The binder covered a patch of the phospholipid transport system substrate-binding protein from Burkholderiaceae, made up of a loop, the helix following it, and parts of neighbouring helices and strands. All structures were computer models, and every effect on binding was predicted from them rather than measured.

Target sequence: MFSSVFKKFLVGLCVLGLGVSVSAYAETPEQLIRRLSSNVTTAIKTDAGLKNGSAARVMSYVDTNIMPYVDFRSMVGSVVGPAWGKASAAEQNELLVESKRYLARTYASSLKGGDITSIDVAPTNGNVVRTRINRNNGKPIAVTYSLRNSGGWKVYDVNVQGVSVISTFRSQFKPIADKSGVAGLTAYLKNKR

Starting minibinder, 63 residues: MKTIKDYMREILDNAAQGREDNQELFEELVELMRKELSEEEFQEYMDRFPKAMFAGFEGLLDD

Predicted starting complex, target first:
């Protein structure tokens, strides 16, 4: 009696307090990407900072609304390679911050002018979700998300126009990390114009 | 013999057709860029590459 009731009570507490990643209403990969895509599309149309491509606002929006569903630490580790495991926790955290700043600074202007009109999400019952980003002034952009369930569904790779984003950044940045470590890559990103 | 611009056009054309097998072409493109470009030129191309993928490579291909 006591052991069985106690185990059921502990499971209930995990679901309520710590087990948010294991929800009775857990979304599928498709449902998650549809929800995030809809929210981003709405935000671009209604938020002045996102419309104007403000790097600070893009970074803030991404941190609040996107990052909970992205395994960003794992993605950065994959870009960096073996040097990642040799770095201290402080060095890793600094690179994570600087990587976000680099991405926001470099690509926030892609949102400018509300060019994105809609995001089409292809049906799937798997963990690879295919989308197309429709634009006012250009061809649709094919974007495919790879997800894994790690305390909830999280994106661990993004494929844009048939090329892995991790592969792209690894080609660019892994050699710098190999030569100069994580701290060296962080310094490199801070000094980019 | 394929040029850097030829690889970029092929990746864009494949993507427009809904193909998802651009990864090998991309790896060949990177190898060619490393061979033909200085480090500074390579970094400049790669900084612009993700942005060009969103824009459909138009500005990048005009060089």
């Amino acid at each position: 009696m006591f052991s069985s009731v106690f185990k059921k009570f502990l499971v209930g507490l995990c679901v309520l307090g710590l087990g948010v990643s294991v929800s009775a209403y857990a979304e599928t990969p498709e449902q998650l990407i549809r929800r995030l895509s809809s929210n981003v599309t709405t935000a671009i149309k209604t938020d002045a900072g996102l419309k104007n491509g403000s790097a600070a606002r893009v970074m803030s929006y991404v941190d609040t609304n996107i990052m909970p569903y992205v395994d960003f630490r794992s993605m950065v580790g994959s870009v960096v390679g073996p040097a990642w495991g040799k770095a201290s926790a402080a060095e890793q955290n600094e690179l994570l911050v600087e990587s976000k700043r680099y991405l926001a600074r470099t690509y926030a202007s892609s949102l400018k002018g509300g060019d994105i009109t809609s995001i089409d999400v292809a049906p799937t019952n798997g963990n690879v979700v295919r989308t197309r980003i429709n634009r006012n002034n250009g061809k649709p952009i094919a974007v495919t998300y790879s997800l894994r369930n790690s305390g909830g569904w999280k994106v661990y790779d993004v494929n844009v126009q048939g090329v892995s984003v991790i592969s792209t950044f690894r080609s660019q940045f892994k050699p710098i990390a190999d030569k100069s470590g994580v701290a060296g890559l962080t310094a490199y990103l801070k000094n980019k114009r | 013999m394929k040029t850097i611009k030829d690889y970029m056009r092929e990746i864009l054309d494949n993507a427009a057709q809904g193909r998802e097998d651009n990864q090998e072409l991309f790896e060949e493109l990177v190898e060619l860029m490393r061979k033909e470009l200085s480090e500074e030129e390579f970094q400049e191309y790669m900084d612009r590459f993700p942005k060009a993928m969103f824009a459909g490579f138009e500005g990048l291909l005009d060089d």

At the start, the binder's second and third helices lay against the target loop Q161 to S164 and the helix bearing T168, S171 and Q172. Target R130 and K192 formed salt bridges with binder E20 and D47. Each candidate introduced mutations into the parent, the best binder so far.

## Candidate 1: N22Q+F54M

Binder loop residue N22 hydrogen-bonded to the backbone of target Q161 and touched G162, while F54, in helix 3, met target I141 and R135. With N22Q+F54M, the binder was expected to bind more tightly, and it became the parent. Q22 kept the old contacts and added a backbone hydrogen bond with G162, while flexible M54 moved to target L111. Either change could have been responsible.

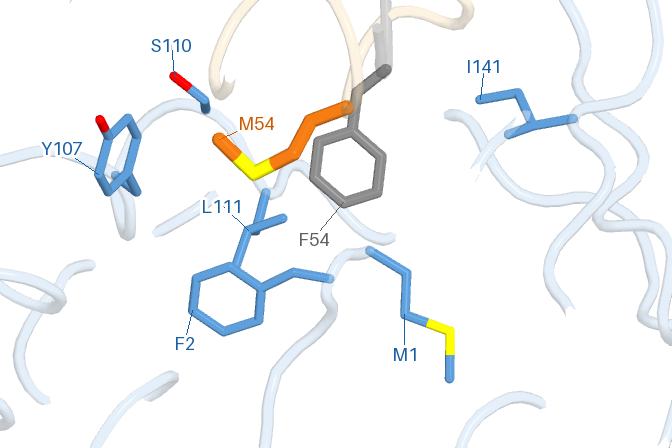
F54M near target Y107, S110, L111 and I141, with the old side chain gray, the new one orange and target residues blue. These views use one predicted model apiece and draw its polar contacts as dashes; the text goes by what most predictions agree on, which may be fewer bonds.

## Candidate 2: P50S

P50, within binder helix 3, rested against target Y107, T168 and F169. When introduced into this binder, P50S greatly improved predicted binding and was carried forward. Serine retained only the Y107 contact, so extra packing was an unlikely cause. Proline lacks a backbone amide hydrogen, and replacing it probably allowed a more regular helix.

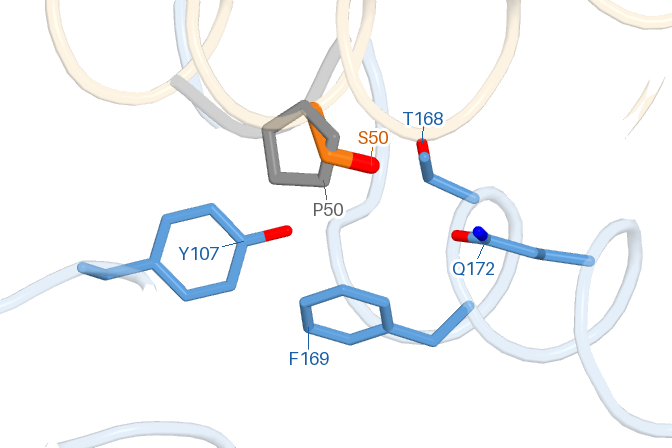
P50S with target Y107, T168, F169 and Q172.

## Candidate 3: Q22E+F42E

Binder Q22 held the backbone of target Q161 and G162, and F42, in helix 3, lay on target S171. All told, the Q22E+F42E variant was predicted to bind much more weakly, and the parent stayed. Glutamate 22, with no side-chain hydrogen bond donor, lost the bond to Q161, while E42 hardly reached S171. Both losses plausibly contributed.

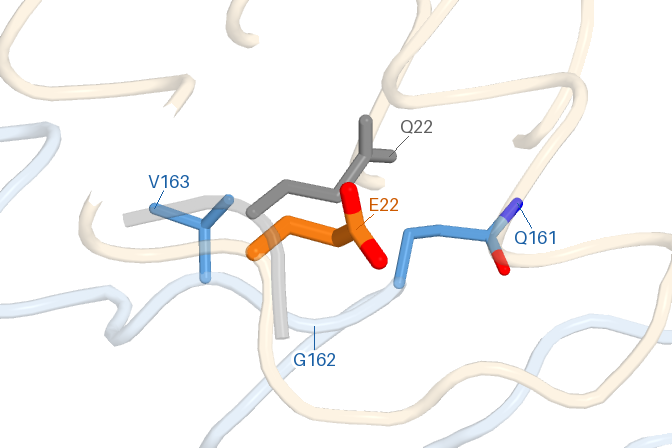
Q22E with target Q161, G162 and V163.

## Candidate 4: A55P

A55, at the end of binder helix 3, only brushed target R135 and I141. With A55P, the binder was expected to bind far less tightly, so the mutation was dropped. Proline packed against R135, but binder F26, F49 and M53 each lost contact with part of the target helix. A distorted backbone may have unsettled this packing.

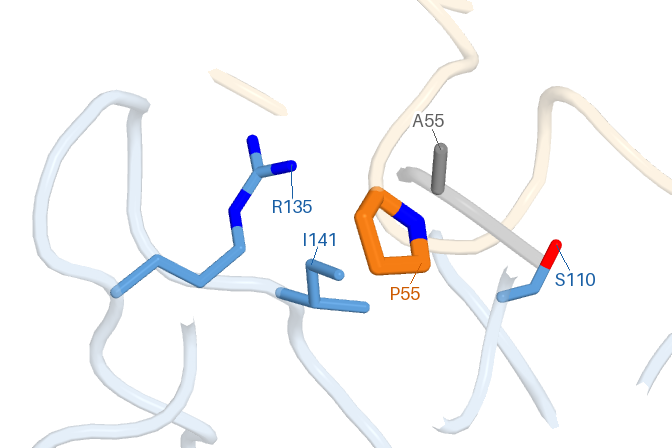
A55P with target S110, R135 and I141.

## Candidate 5: F42I

Here the binder's F42, the ring resting on target S171, was changed alone. F42I impaired predicted binding and was not kept. Isoleucine made no lasting target contact, and binder F26 and R34 also let go of S171. Branching close to the backbone may have made it a poor fit for this helical position.

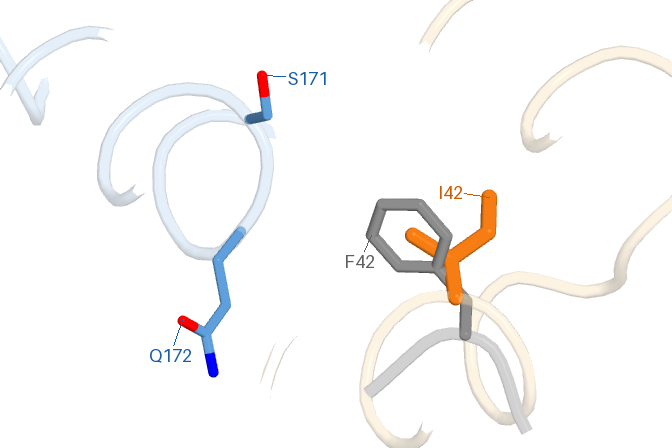
F42I with target S171 and Q172.

## Candidate 6: S50N+M53L

Binder S50 touched target Y107, and M53 nestled among target V160, V163, V165 and T168. Overall, the S50N+M53L variant was predicted to bind more weakly and was set aside. N50 gained hydrogen bonds to T168 and Q172, but L53 reached only Q161 and V163. Branched leucine may have filled the hydrophobic cluster less well than methionine, although asparagine could share the blame.

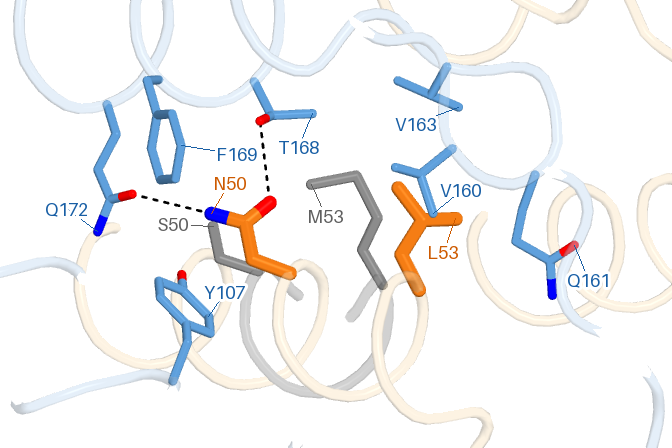
S50N+M53L with target Y107, V160, Q161, V163, T168 and Q172.

## Candidate 7: D21N+F42N

Binder loop residue D21 grazed target G162, while F42 covered target S171. With D21N+F42N, the binder was expected to bind much less tightly, leaving the parent in place. N21 remained as peripheral as aspartate, and N42 scarcely met S171. The loss of nonpolar bulk at 42 seemed the likelier cause, though it was not isolated.

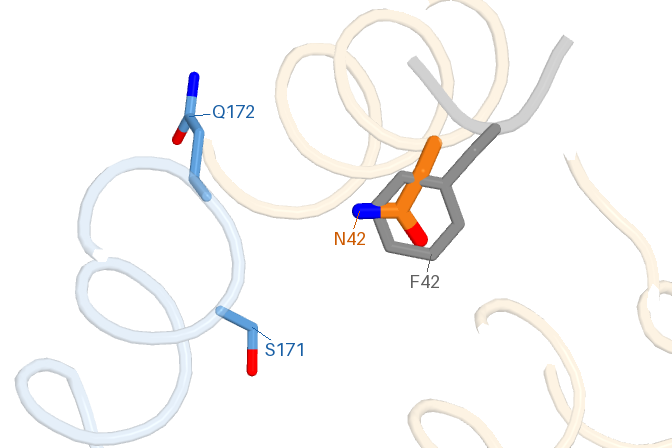
F42N with target S171 and Q172.

## Candidate 8: E20A+V30I

Binder loop residue E20 formed a salt bridge with target R130, and V30, in helix 2, touched target S171. Introducing E20A+V30I had little effect on predicted binding, and the parent was retained. The bridge disappeared, while I30 still packed on S171. This ion pair was perhaps worth little, as is common near solvent, unless isoleucine offset its loss.

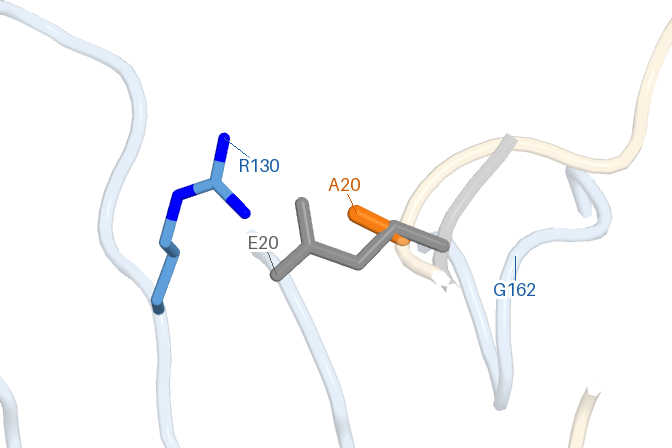
E20A with target R130 and G162.

## Candidate 9: F49I+A55L

In binder helix 3, F49 lay against target V163 and T168, and A55 skirted target R135 and I141. Taken together, the F49I+A55L variant was predicted to bind about as well as the parent, which it did not replace. I49 had no steady contact and L55 stayed marginal, suggesting that neither position carried much of the interface.

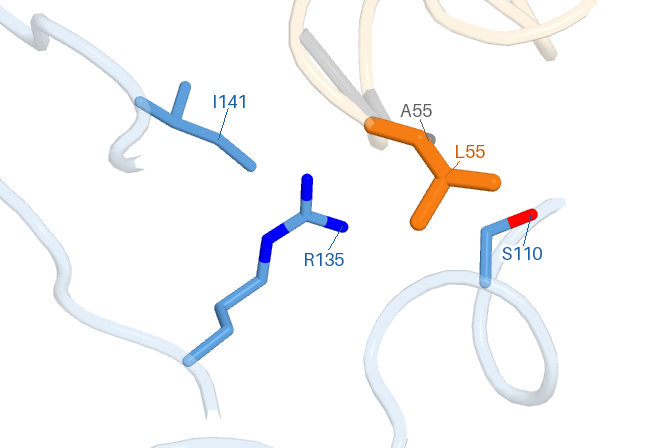
A55L with target S110, R135 and I141.

## Candidate 10: S50N+F57L

Binder S50 rested on target Y107, and F57, in the loop after helix 3, on target Q161 and V163. With S50N+F57L, the binder was expected to bind less tightly, and both mutations were discarded. N50 hydrogen-bonded to target Y107, T168 and Q172, but the smaller L57 lost V163. As in candidate 6, new polar bonds may not have repaid lost hydrophobic packing, or asparagine itself fitted poorly.

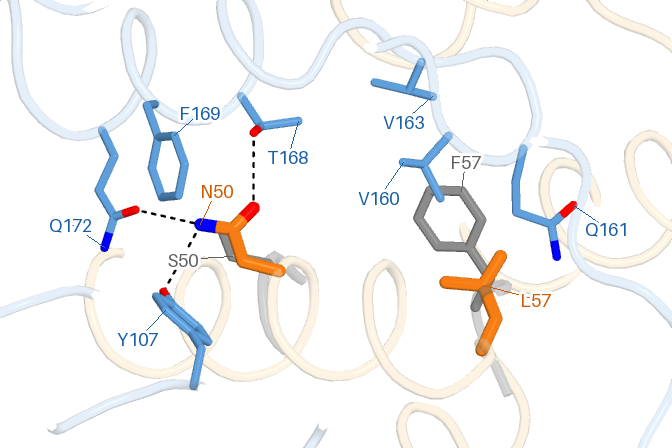
S50N+F57L with target Y107, Q161, V163, T168, F169 and Q172.

## Candidate 11: D47P

D47, midway along binder helix 3, hydrogen-bonded to target Q172 and paired with target K192. Once introduced, D47P severely impaired predicted binding and was rejected. Proline merely touched Q172, and binder Q43 lost its bond to target Y188. The cost probably combined missing polar interactions with a disrupted helix.

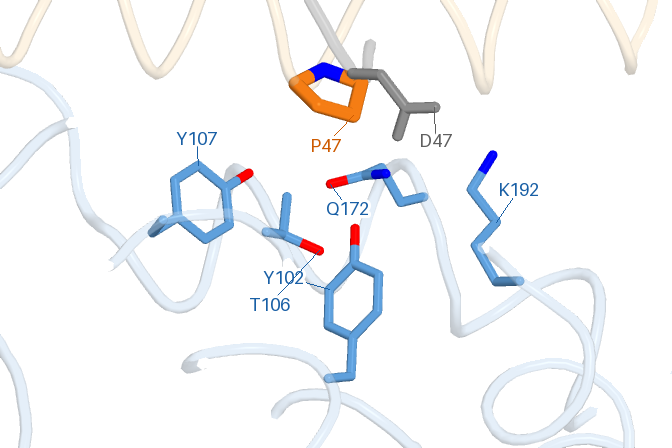
D47P with target Y102, T106, Y107, Q172 and K192.

## Candidate 12: F42L

This mutation put leucine in place of binder F42, which packed against target S171. In the end, the F42L variant was predicted to bind no differently, so the parent stood. Like isoleucine, leucine made no steady target contact, although binder M46 now reached S171. The contacts did not clearly explain why it fared better; leucine's greater preference for helices might.

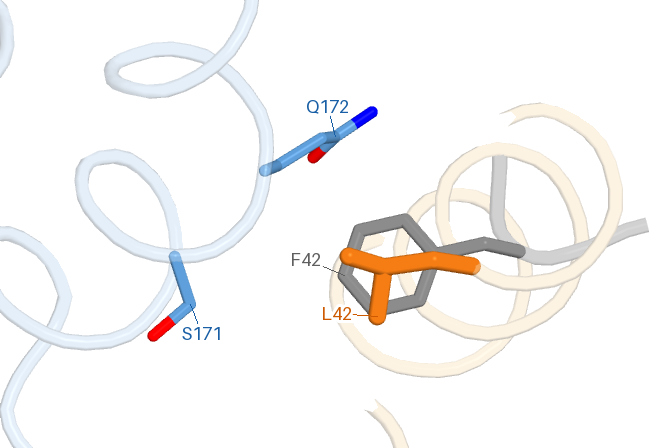
F42L with target S171 and Q172.

## Candidate 13: E20D+F26N

Binder E20 paired with target R130, while F26, in helix 2, spread across target V163, S167, T168 and S171. With E20D+F26N, the binder was expected to bind less tightly and was not adopted. D20 preserved the salt bridge, whereas N26 had only a V163 contact and a hydrogen bond to T168. Losing the ring's broad coverage was the more plausible cause.

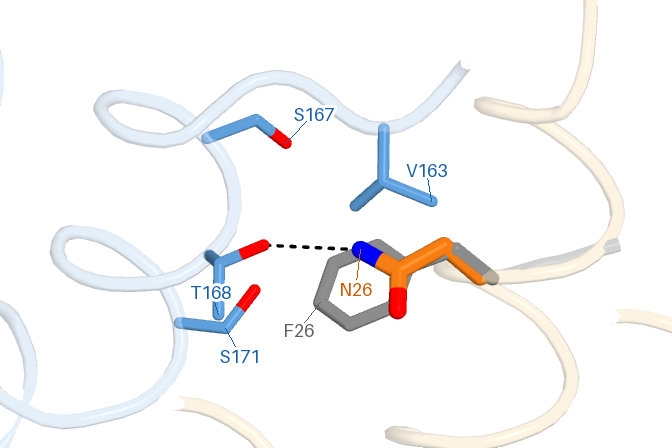
F26N with target V163, S167, T168 and S171.

## Candidate 14: Q43N+G56R

Q43, in binder helix 3, hydrogen-bonded to target Q172 and Y188, and loop residue G56 lightly touched target I141, V160 and Q161. In this binder, Q43N+G56R sharply impaired predicted binding, and the parent remained. The shorter N43 lost those bonds. R56 brought positive charge near target R135, whose salt bridge with binder E58 vanished. Either could have done the damage.

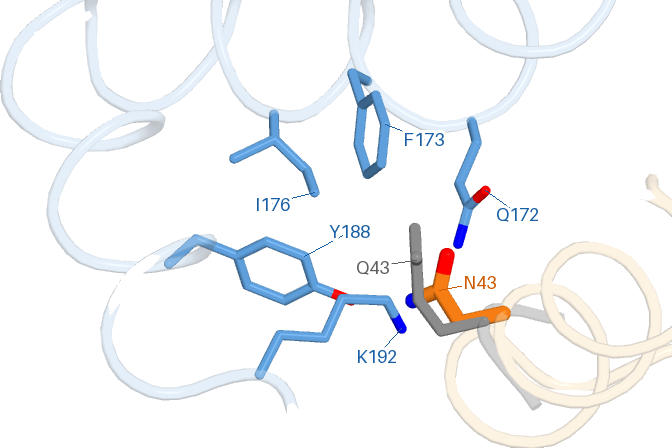
Q43N with target Q172, F173, I176, Y188 and K192.

## Candidate 15: A55G+E58M

Binder A55 sat just within reach of target R135, with which loop residue E58 formed a salt bridge. All told, the A55G+E58M variant was predicted to bind more weakly and went no further. G55 made a backbone hydrogen bond to R135, but M58 found no stable partner. The missing charge, or glycine loosening the helix end, could explain the decline.

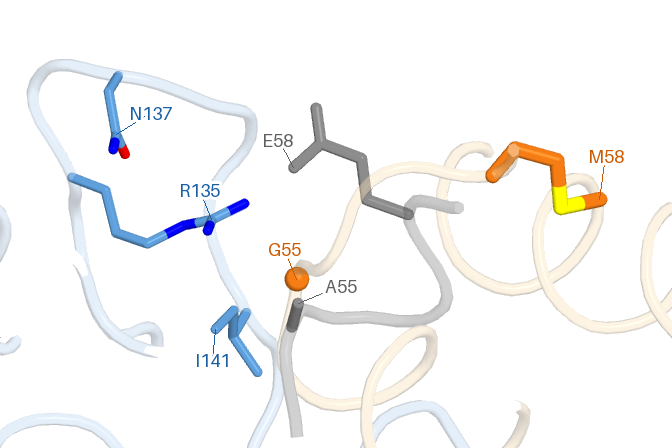
A55G+E58M with target R135, N137 and I141.

## Candidate 16: R19K+F42Y

Binder loop residue R19 made slight contact with target Q161, and F42 lay over target S171. With R19K+F42Y, the binder was expected to bind more tightly, and it became the new parent. K19 stayed peripheral, while Y42 kept the packing and hydrogen-bonded to the backbone of S171, a role binder R34 gave up. Binder Q43 gained contact with target I176, and E39 paired with target K179. Tyrosine, offering both ring and hydroxyl, was the likelier contributor, but was never tested alone.

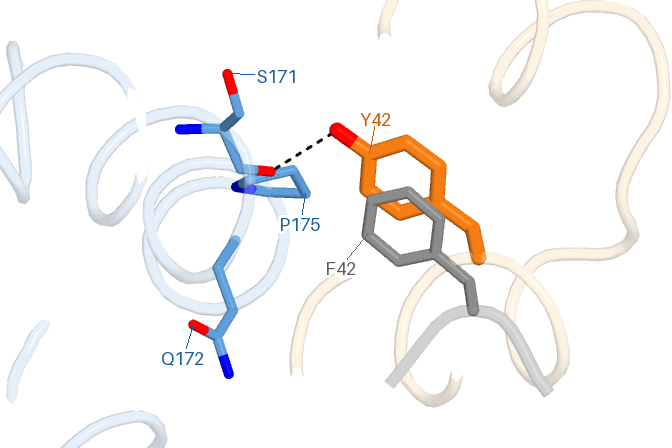
F42Y with target S171, Q172 and P175.

## Candidate 17: V30Y

V30 provided a compact contact between binder helix 2 and target S171. When introduced, V30Y greatly impaired predicted binding and was abandoned. Tyrosine still touched S171, but binder M46 lost that residue and Q43 lost target I176. Since isoleucine had seemed acceptable here in an earlier parent, the larger ring probably crowded its neighbours.

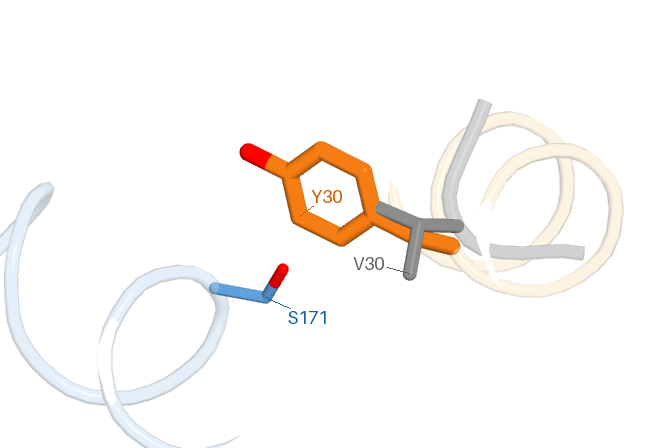
V30Y with target S171.

## Candidate 18: E58P

Binder E58, past the end of helix 3, was paired with target R135. Overall, the E58P variant was predicted to bind more weakly, and the parent was kept. Proline made no steady contact, the binder shifted on the target, and its M53 lost target V160 and V165. Together with candidate 15, this suggested that the salt bridge helped position the binder, though proline's rigidity may also have mattered.

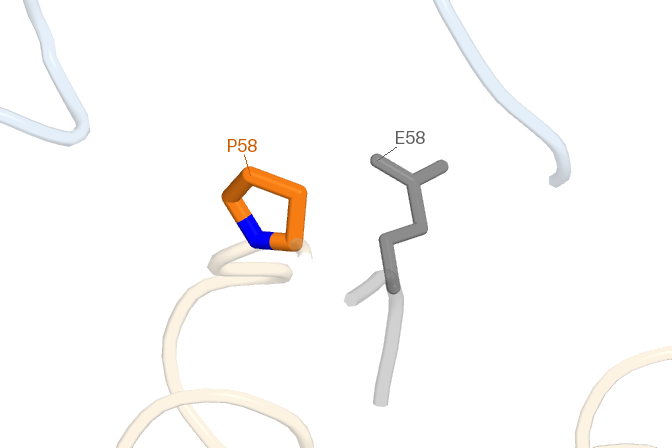
E58P, with the old binder superimposed on the new pose and no target residue near enough to draw.

## The resulting binder

Candidate 16 was the best overall, carrying R19K+N22Q+F42Y+P50S+F54M. Its interface was modelled with confidence, and its predicted binding was far better than at the start.

Final sequence: MKTIKDYMREILDNAAQGKEDQQELFEELVELMRKELSEEEYQEYMDRFSKAMMAGFEGLLDD

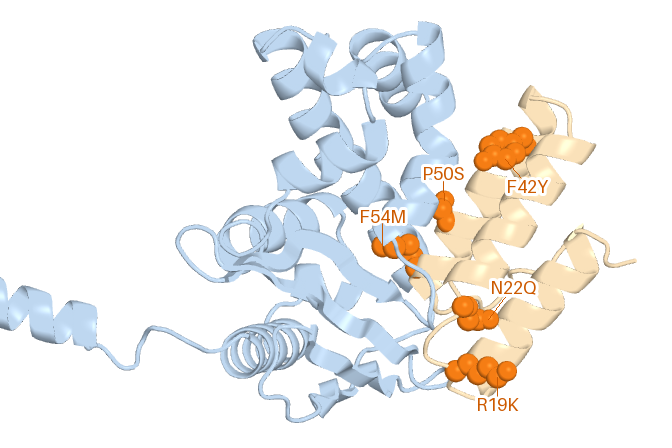
The final complex, with the target pale blue, the binder pale orange and side chains that differ from the start as orange spheres.

## What this target wanted

The predictions favored hydrophobic cover over target V160, V163, V165 and T168, supplied by methionine at binder position 53 and phenylalanines at 26 and 57. Beside target S171, they favored a compact aliphatic residue at binder 30 and tyrosine at 42, where phenylalanine and leucine also served. Serine at 50 gave the clearest single gain; in the final model it touched target F169 and hydrogen-bonded to Q172, while binder M54 lay on target Y107.

Around this core, the favored binder had glutamine at 22 for the backbone of the target loop, glutamine at 43 for target Q172, and acidic residues at 47 and 58 for target K192 and R135. Binder positions 20 and 49 appeared more forgiving. Many of these preferences came from paired mutations and so remained tentative.

The predictions disfavored proline in or just after helix 3, a bulky ring at 30, and isoleucine, glutamate or asparagine at 42. Candidates that gained side-chain hydrogen bonds while giving up hydrophobic coverage were also expected to bind more weakly.